The target is holo-[acyl-carrier-protein] synthase from a Thermoprotei archaeon.

Target sequence: MIVGIGVDVEEIERFRCMKAGVRRRVLRRILTKEELDYCMRFRDPWPHVTARFCAKEALVKALGLERGVAAVKRWREVEVRGNPPRIRLRGNLLRLTLNLNVTSIYLSLSHSKHVAIAVVVLEAA

Starting binder sequence: GLSLSLRISTKDPEEIKKQIEEFIKEFIEKFGGLSKEVEELAKKFQEFLAKKLKEYIEKLKKKEN

A model of the two together, with the target as the first chain:
């Protein structure tokens, strides 16, 4: 059964216009190595970075977790991988979804020139 | 950024359907009138959500039968 839906929309300039030192620290906090390596292969990586941030926000919100220190510490527990992109969980978020009997996590990512969006749907047994 | 979320605690299929339909309406209201760029993205995700709802309801009908 569907138990949660989350949507997040972010302006791509949020990441594009960060100062380089601050941006590097933020990206390492938010993205796994695999996600960062994938995004940086594009001539313009920032739509892809922003979309992945949206996906992590959308997942956390679909689970009913509010933004805050706890959500920040869990960014790297959410990884967007593959083609088509799918969410892989680890650590505390994986354990939480197993305890909630979540069997499927559906993800849709898209971006335009200035905006990225992610939608997450959670299905449980 | 802008966000919206829904948590569903009922197991009643008709209530689940109602809550998702209301969520889609709220999503369109919040995101659909901002700009042409955002409106186009919102339509894509409305289609995605509607597809998932239809697939979910079809699964429930097969289990009942």

All structures and binding effects here are inferred by computation, and none is measured.

Round 1 places Leu41→Pro in the binder's second helix, and the swap is predicted to disfavor binding. Leucine nestles against target Ser110, His111, Ser112, Val115 and Ile117, whereas proline only grazes Ser110 and Ile117. Proline also lacks the backbone NH that a helix uses for hydrogen bonding, so both packing and helix geometry probably suffer. The starting design remains the baseline.

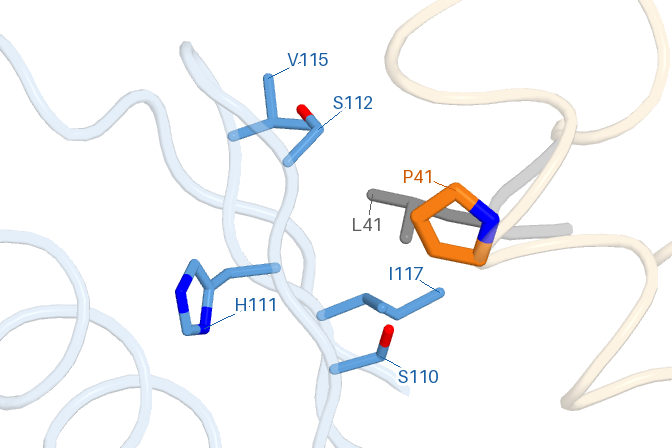
Leu41→Pro, with the old side chain gray, the new one orange, and target Ser110, His111, Ser112, Val115 and Ile117 blue. Dashes in these pictures mark polar contacts in a single prediction; the description keeps to bonds found in a majority of the models.

Round 2 tries Leu4→Met, and the predicted binding outlook is positive. Either residue, in the binder's strand, forms a backbone hydrogen bond with target Val7. Elsewhere, binder Phe27 loses touch with target Ile117, which does not explain the gain. Met4 joins the baseline.

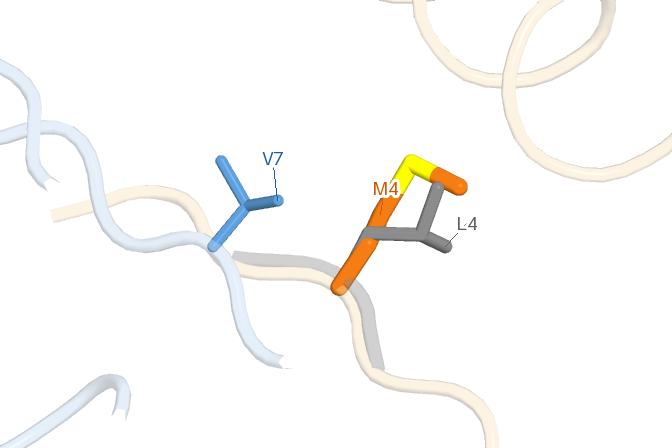
Leu4→Met beside target Val7.

In round 3, with Leu2→Tyr and Phe48→Ala in place, the binder is predicted to underperform the baseline. Strand position 2 keeps its backbone bond to target Val9. In the second helix, Phe48 covers target Tyr106, Leu107, Ser108 and Val119, while alanine scarcely reaches Tyr106. Losing the ring is a plausible cause, though this round cannot separate the swaps. Both are dropped.

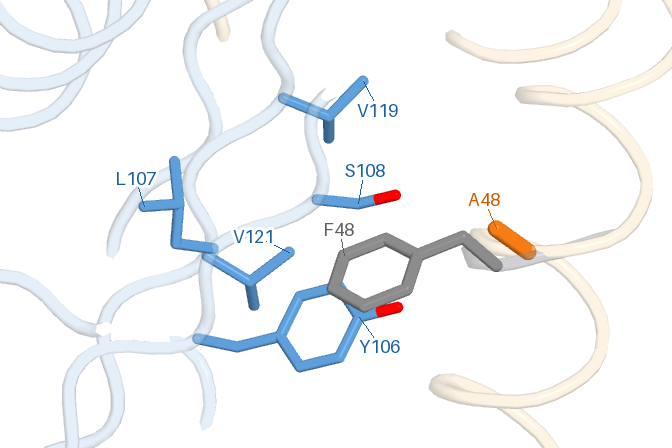
Phe48→Ala with target Tyr106, Leu107, Ser108, Val119 and Val121.

Round 4 combines Ile8→Arg with Glu37→Asp, and computed affinity falls far below the baseline. Binder Ile8 rests against target Ile2 and Val3 and pairs with the Val3 backbone. Arginine gives this up and lies against target Leu100. In the second helix, the shorter aspartate stays by target Ser112 and bonds to the Lys113 backbone, but lacks glutamate's hydrogen bonds to Ser112 and His114. The whole binder shifts, losing other strand contacts. A charge at a hydrophobic site may unseat the strand, but either swap could contribute, and neither is kept.

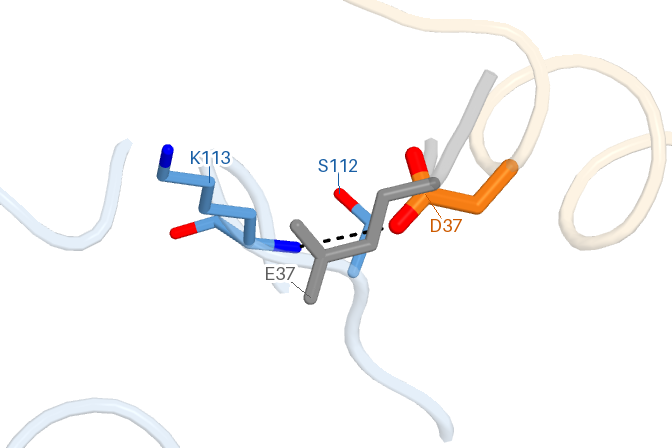
Glu37→Asp near target Ser112 and Lys113, with the old binder overlaid on the new pose.

Round 5 puts Leu49→Ile in the second helix, with a neutral predicted influence on binding. Isoleucine preserves the contact with target Ile5 and adds Val119. The two hydrophobic isomers seem to serve equally well, and Leu49 stays.

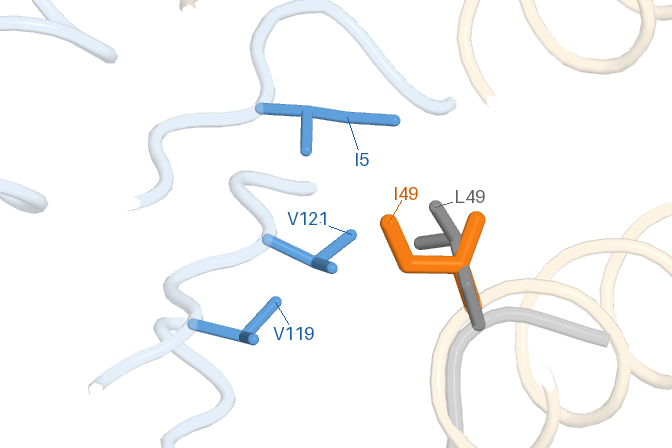
Leu49→Ile among target Ile5, Val119 and Val121.

Round 6 pairs Ser5→Ala with Lys59→Arg, and the modelled binding outlook is positive. Strand position 5 still leans on target Lys61, and position 59, late in the second helix, still forms a salt bridge with target Glu123. Binder Arg7 loses its hydrogen bond to the target's Val3 backbone. These contacts offer no clear reason for the gain, and both swaps enter the baseline together.

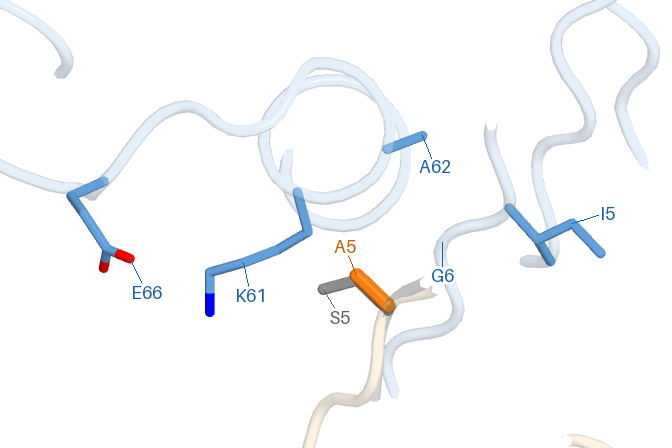
Ser5→Ala near target Ile5, Gly6, Lys61, Ala62 and Glu66.

In round 7, with Glu37→Ala and Arg59→Val in place, the binder is expected to match the baseline. Ala37 touches target Ser112 without the hydrogen bonds to Ser112 and His114, and Val59 gives up the salt bridge to target Glu123. New hydrophobic contacts with target Val7, Val9 and Ile117 may compensate, or the polar links may be worth little in competition with water. The baseline stands.

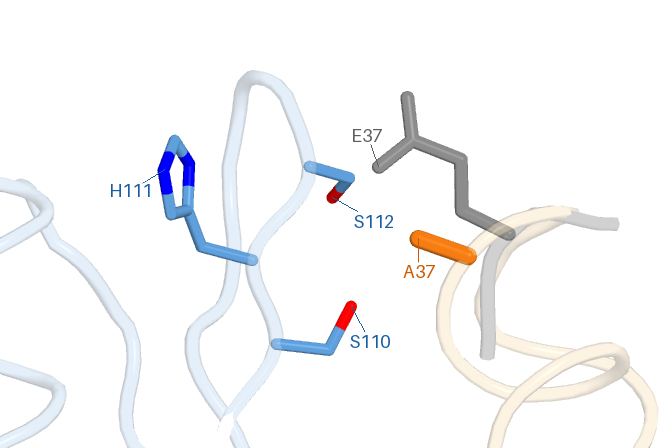
Glu37→Ala near target Ser110, His111 and Ser112, with the old binder overlaid on the new pose.

Round 8 tests Leu2→Tyr alone, and predicted affinity is level with the baseline. The bond to target Val9 runs through the backbone and survives the change of side chain. This suggests that Phe48→Ala drives the loss in round 3, although the baseline has since changed. Leu2 is retained.

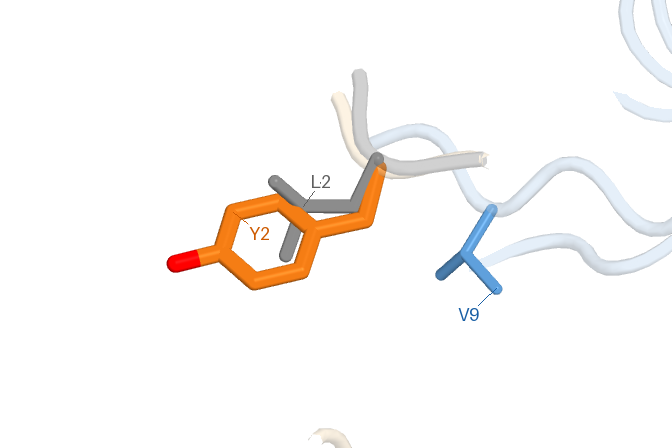
Leu2→Tyr beside target Val9.

Round 9 brings Arg7→Val and Phe48→Lys into the interface, and together they are predicted to disfavor binding. On the binder's strand, Arg7 bonds to the backbone of target Ala62 and Leu63, a region the short valine merely brushes. Lys48 trades the ring's broad packing for a hydrogen bond to target Ser108. Either loss could matter, and both swaps are discarded.

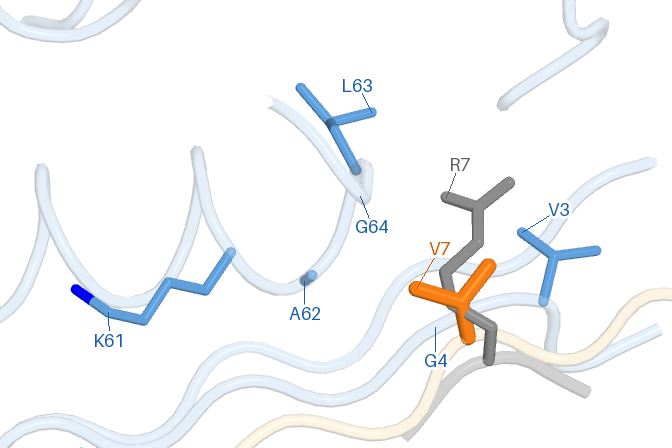
Arg7→Val with target Val3, Gly4 and Lys61 through Gly64.

Round 10 joins Leu2→Tyr to Phe45→Ala, and the computed binding outlook is positive. Tyr2 keeps the backbone bond to target Val9. In the second helix, Phe45 presses against target Val7 and Val119, while alanine only skims Ile117 and Val119. Since Leu2→Tyr alone is neutral on this same baseline, the gain points to Ala45, at least alongside Tyr2. Removing bulk may let the helix settle better, as binder Glu37 gains contacts with target Lys113 and Val115, and binder Leu41 with target Ser112. Both swaps are carried forward.

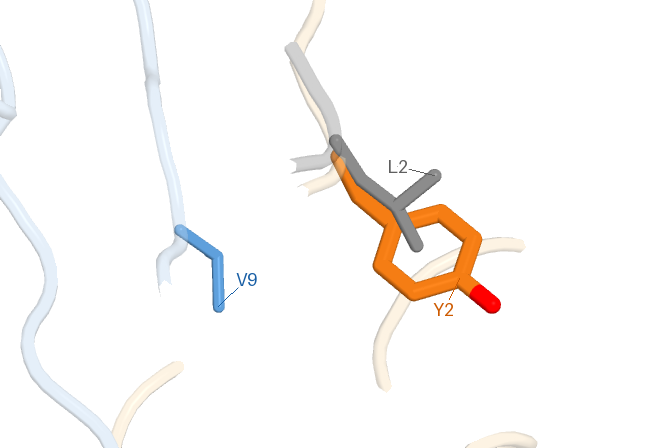
Leu2→Tyr next to target Val9.

In round 11, with Phe27→Met and Leu60→Ala in place, the binder is predicted to outperform the baseline. Met27, in the first helix, retains the contact with target Val7 but not Ile117, while binder Phe31 and Val38 now reach target Val7 and Val9, respectively. Position 60 has no lasting target contact either way. Flexible methionine may help its neighbors fit, but its effect is not isolated. Both swaps join the baseline.

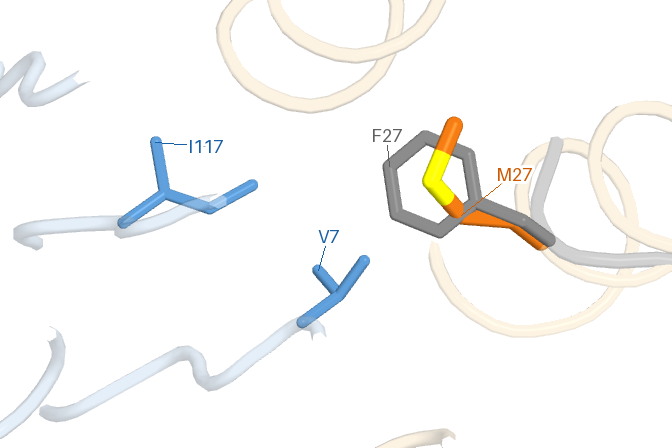
Phe27→Met with target Val7 and Ile117.

Round 12 makes Met4→Ile and Ile57→Leu, and modelled affinity matches the baseline. Ile4 adds side-chain packing to the backbone bond with target Val7, while position 57 in the second helix stays off the target. The extra contact brings no evident benefit, and neither swap is kept.

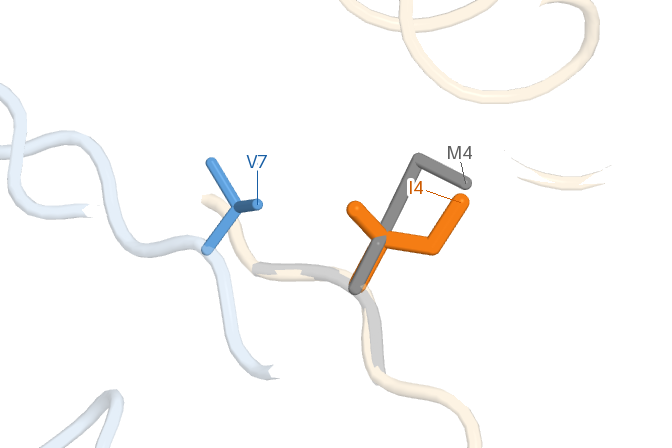
Met4→Ile beside target Val7.

Round 13 introduces Ser3→Ile in the strand and Lys11→His in the following loop, with a neutral predicted effect on binding. Ile3 loses serine's hydrogen bond to target Lys61 but still touches Asp8 and Lys61 and adds Glu57, perhaps an even trade. His11 rests on target Met1 as lysine does. The baseline is unchanged.

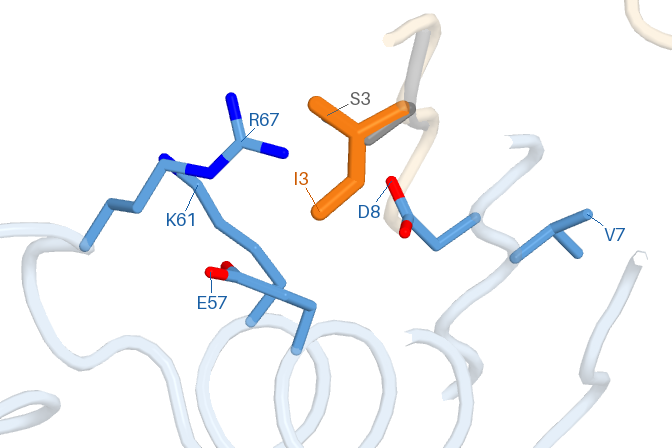
Ser3→Ile among target Val7, Asp8, Glu57, Lys61 and Arg67.

Round 14 tries Gly1→Tyr with Glu37→Tyr, and the predicted binding outlook is negative. At the binder's tip, Tyr1 gains contact with target Val9, Glu10 and Glu11. Tyr37 lies along the target's Ser112–His114 loop without glutamate's hydrogen bonds. Round 7 loses those bonds at no net cost, so ring bulk at 37, or Tyr1 itself, may be the trouble. Both swaps are dropped.

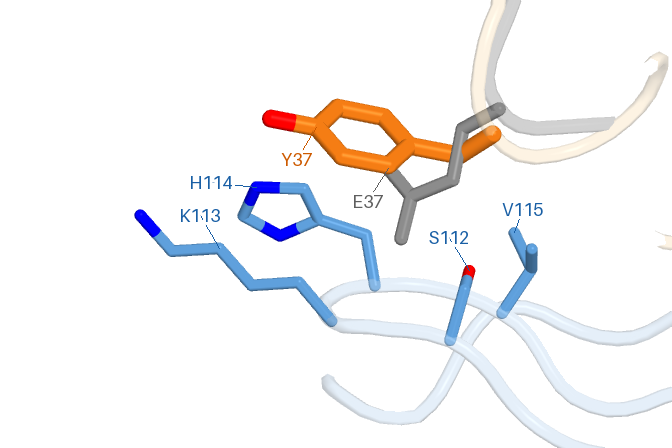
Glu37→Tyr against target Ser112, Lys113, His114 and Val115.

In round 15, with Lys36→Glu and Ala50→Glu in place, the binder is computed to match the baseline. Neither second-helix position engages the target steadily, before or after, which may be why the added negative charge is tolerated. Neither swap is adopted.

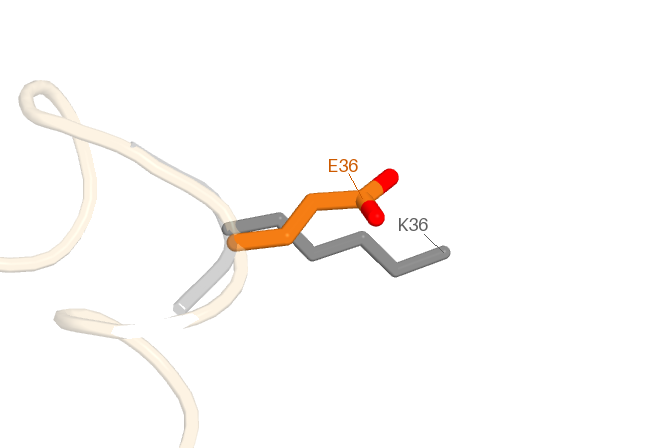
Lys36→Glu, with no target residue near enough to draw.

Round 16 combines Tyr2→Phe with Ile8→Leu, and expected affinity stays level with the baseline. Phe2 keeps the backbone bond to target Val9. Leu8 preserves both the packing against target Ile2 and Val3 and the backbone pairing, which the arginine variant of round 4 loses. This fits a preference for an aliphatic side chain there. The baseline holds.

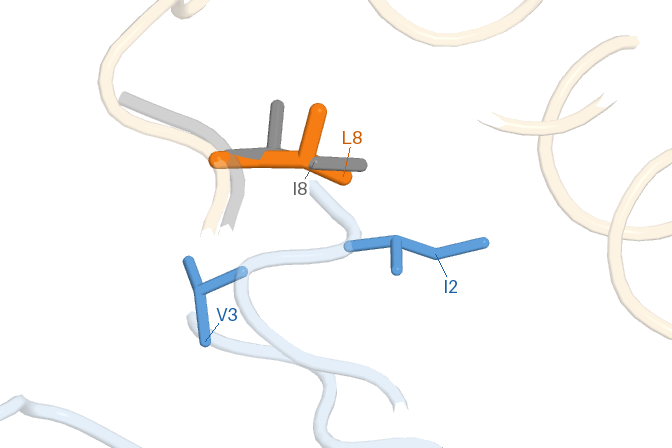
Ile8→Leu with target Ile2 and Val3.

Round 17 applies Met4→Leu and Ala5→Ser within the strand, with a neutral modelled influence on binding. The backbone bond to target Val7 and the contact with target Lys61 persist. Both swaps restore starting residues, so a gain such as that of round 2 may depend on the surrounding sequence. Met4 and Ala5 stay.

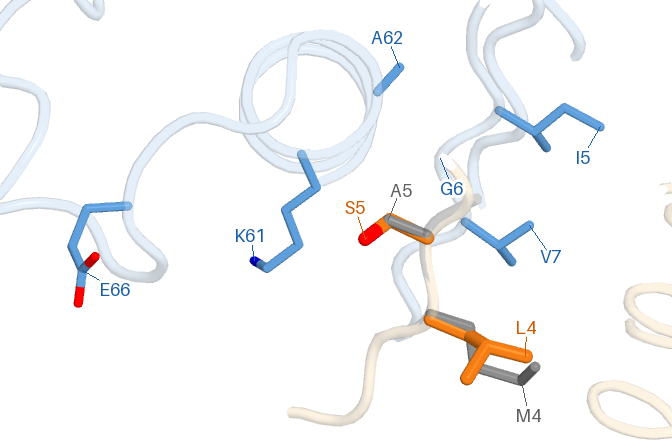
Ala5→Ser and Met4→Leu near target Ile5, Gly6, Val7, Lys61, Ala62 and Glu66.

Round 18 pairs Met4→Ile with Glu39→Lys, and the computed binding outlook is neutral. As in round 12, isoleucine adds packing against target Val7 to no apparent advantage. Position 39 in the second helix makes no stable target contact with either charge. Both swaps are set aside.

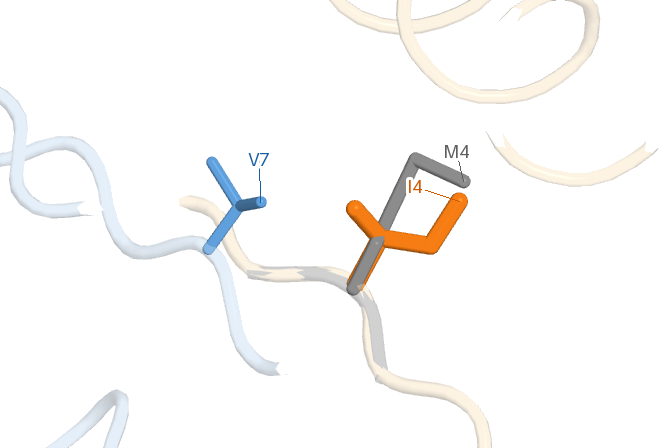
Met4→Ile next to target Val7.

In round 19, with Ala5→Arg in place, the binder is predicted to match the baseline. Arginine stays against target Lys61 and forms a salt bridge with target Glu66, but binder Ser3 loses its hydrogen bond to that lysine. The changes may offset each other, and Ala5 remains.

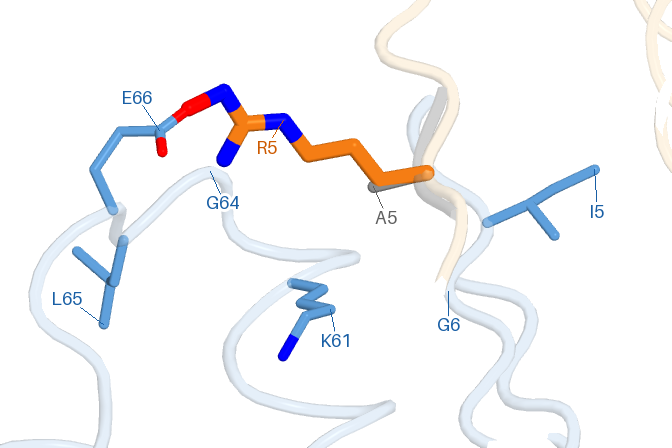
Ala5→Arg near target Ile5, Gly6, Lys61, Gly64, Leu65 and Glu66.

The best design is the baseline set in round 11, which is predicted to bind far better than the start. It carries Leu2→Tyr, Leu4→Met, Ser5→Ala, Phe27→Met, Phe45→Ala, Lys59→Arg and Leu60→Ala.

Final binder sequence: GYSMALRISTKDPEEIKKQIEEFIKEMIEKFGGLSKEVEELAKKAQEFLAKKLKEYIERAKKKEN

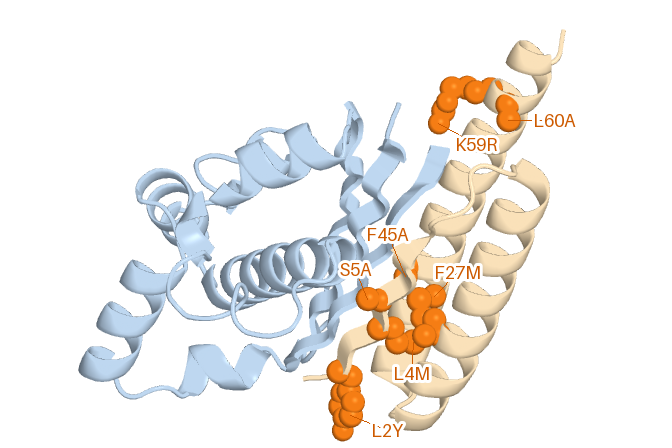
The final complex, with the target pale blue, the binder pale orange and the side chains that differ from the start as orange spheres.

Against this target, the predictions favor a binder that pairs a strand with the target's first strand and covers the adjoining hydrophobic surface with two helices. Binder positions 2, 4, 6 and 8 make backbone bonds to target Val9, Val7, Ile5 and Val3. Position 2 accepts leucine or an aromatic ring, position 4 methionine, leucine or isoleucine, and position 8 isoleucine or leucine. Positions 3 and 5 are permissive, while Arg7 is safest retained.

On the binder's helices, the predictions favor leucine at 41 against the target's Ser110–Ile117 turn, phenylalanine at 48 over target Tyr106 and Val119, and an aliphatic residue at 49. Hydrophobic side chains at 20, 23, 27, 31 and 38 line the target's first strand. Fit appears to count for more than size, since the best design has alanine at 45 and methionine at 27 in place of rings. Binder Glu37 and Arg59 supply polar contacts at the edges, though they can be replaced together without a predicted loss.

The predictions argue against proline at 41 and, less directly, against removing the ring at 48. Arginine at 8 with aspartate at 37 is strongly disfavored, and tyrosines at both 1 and 37 are also best avoided, though in each pair the cost cannot be assigned to a single swap.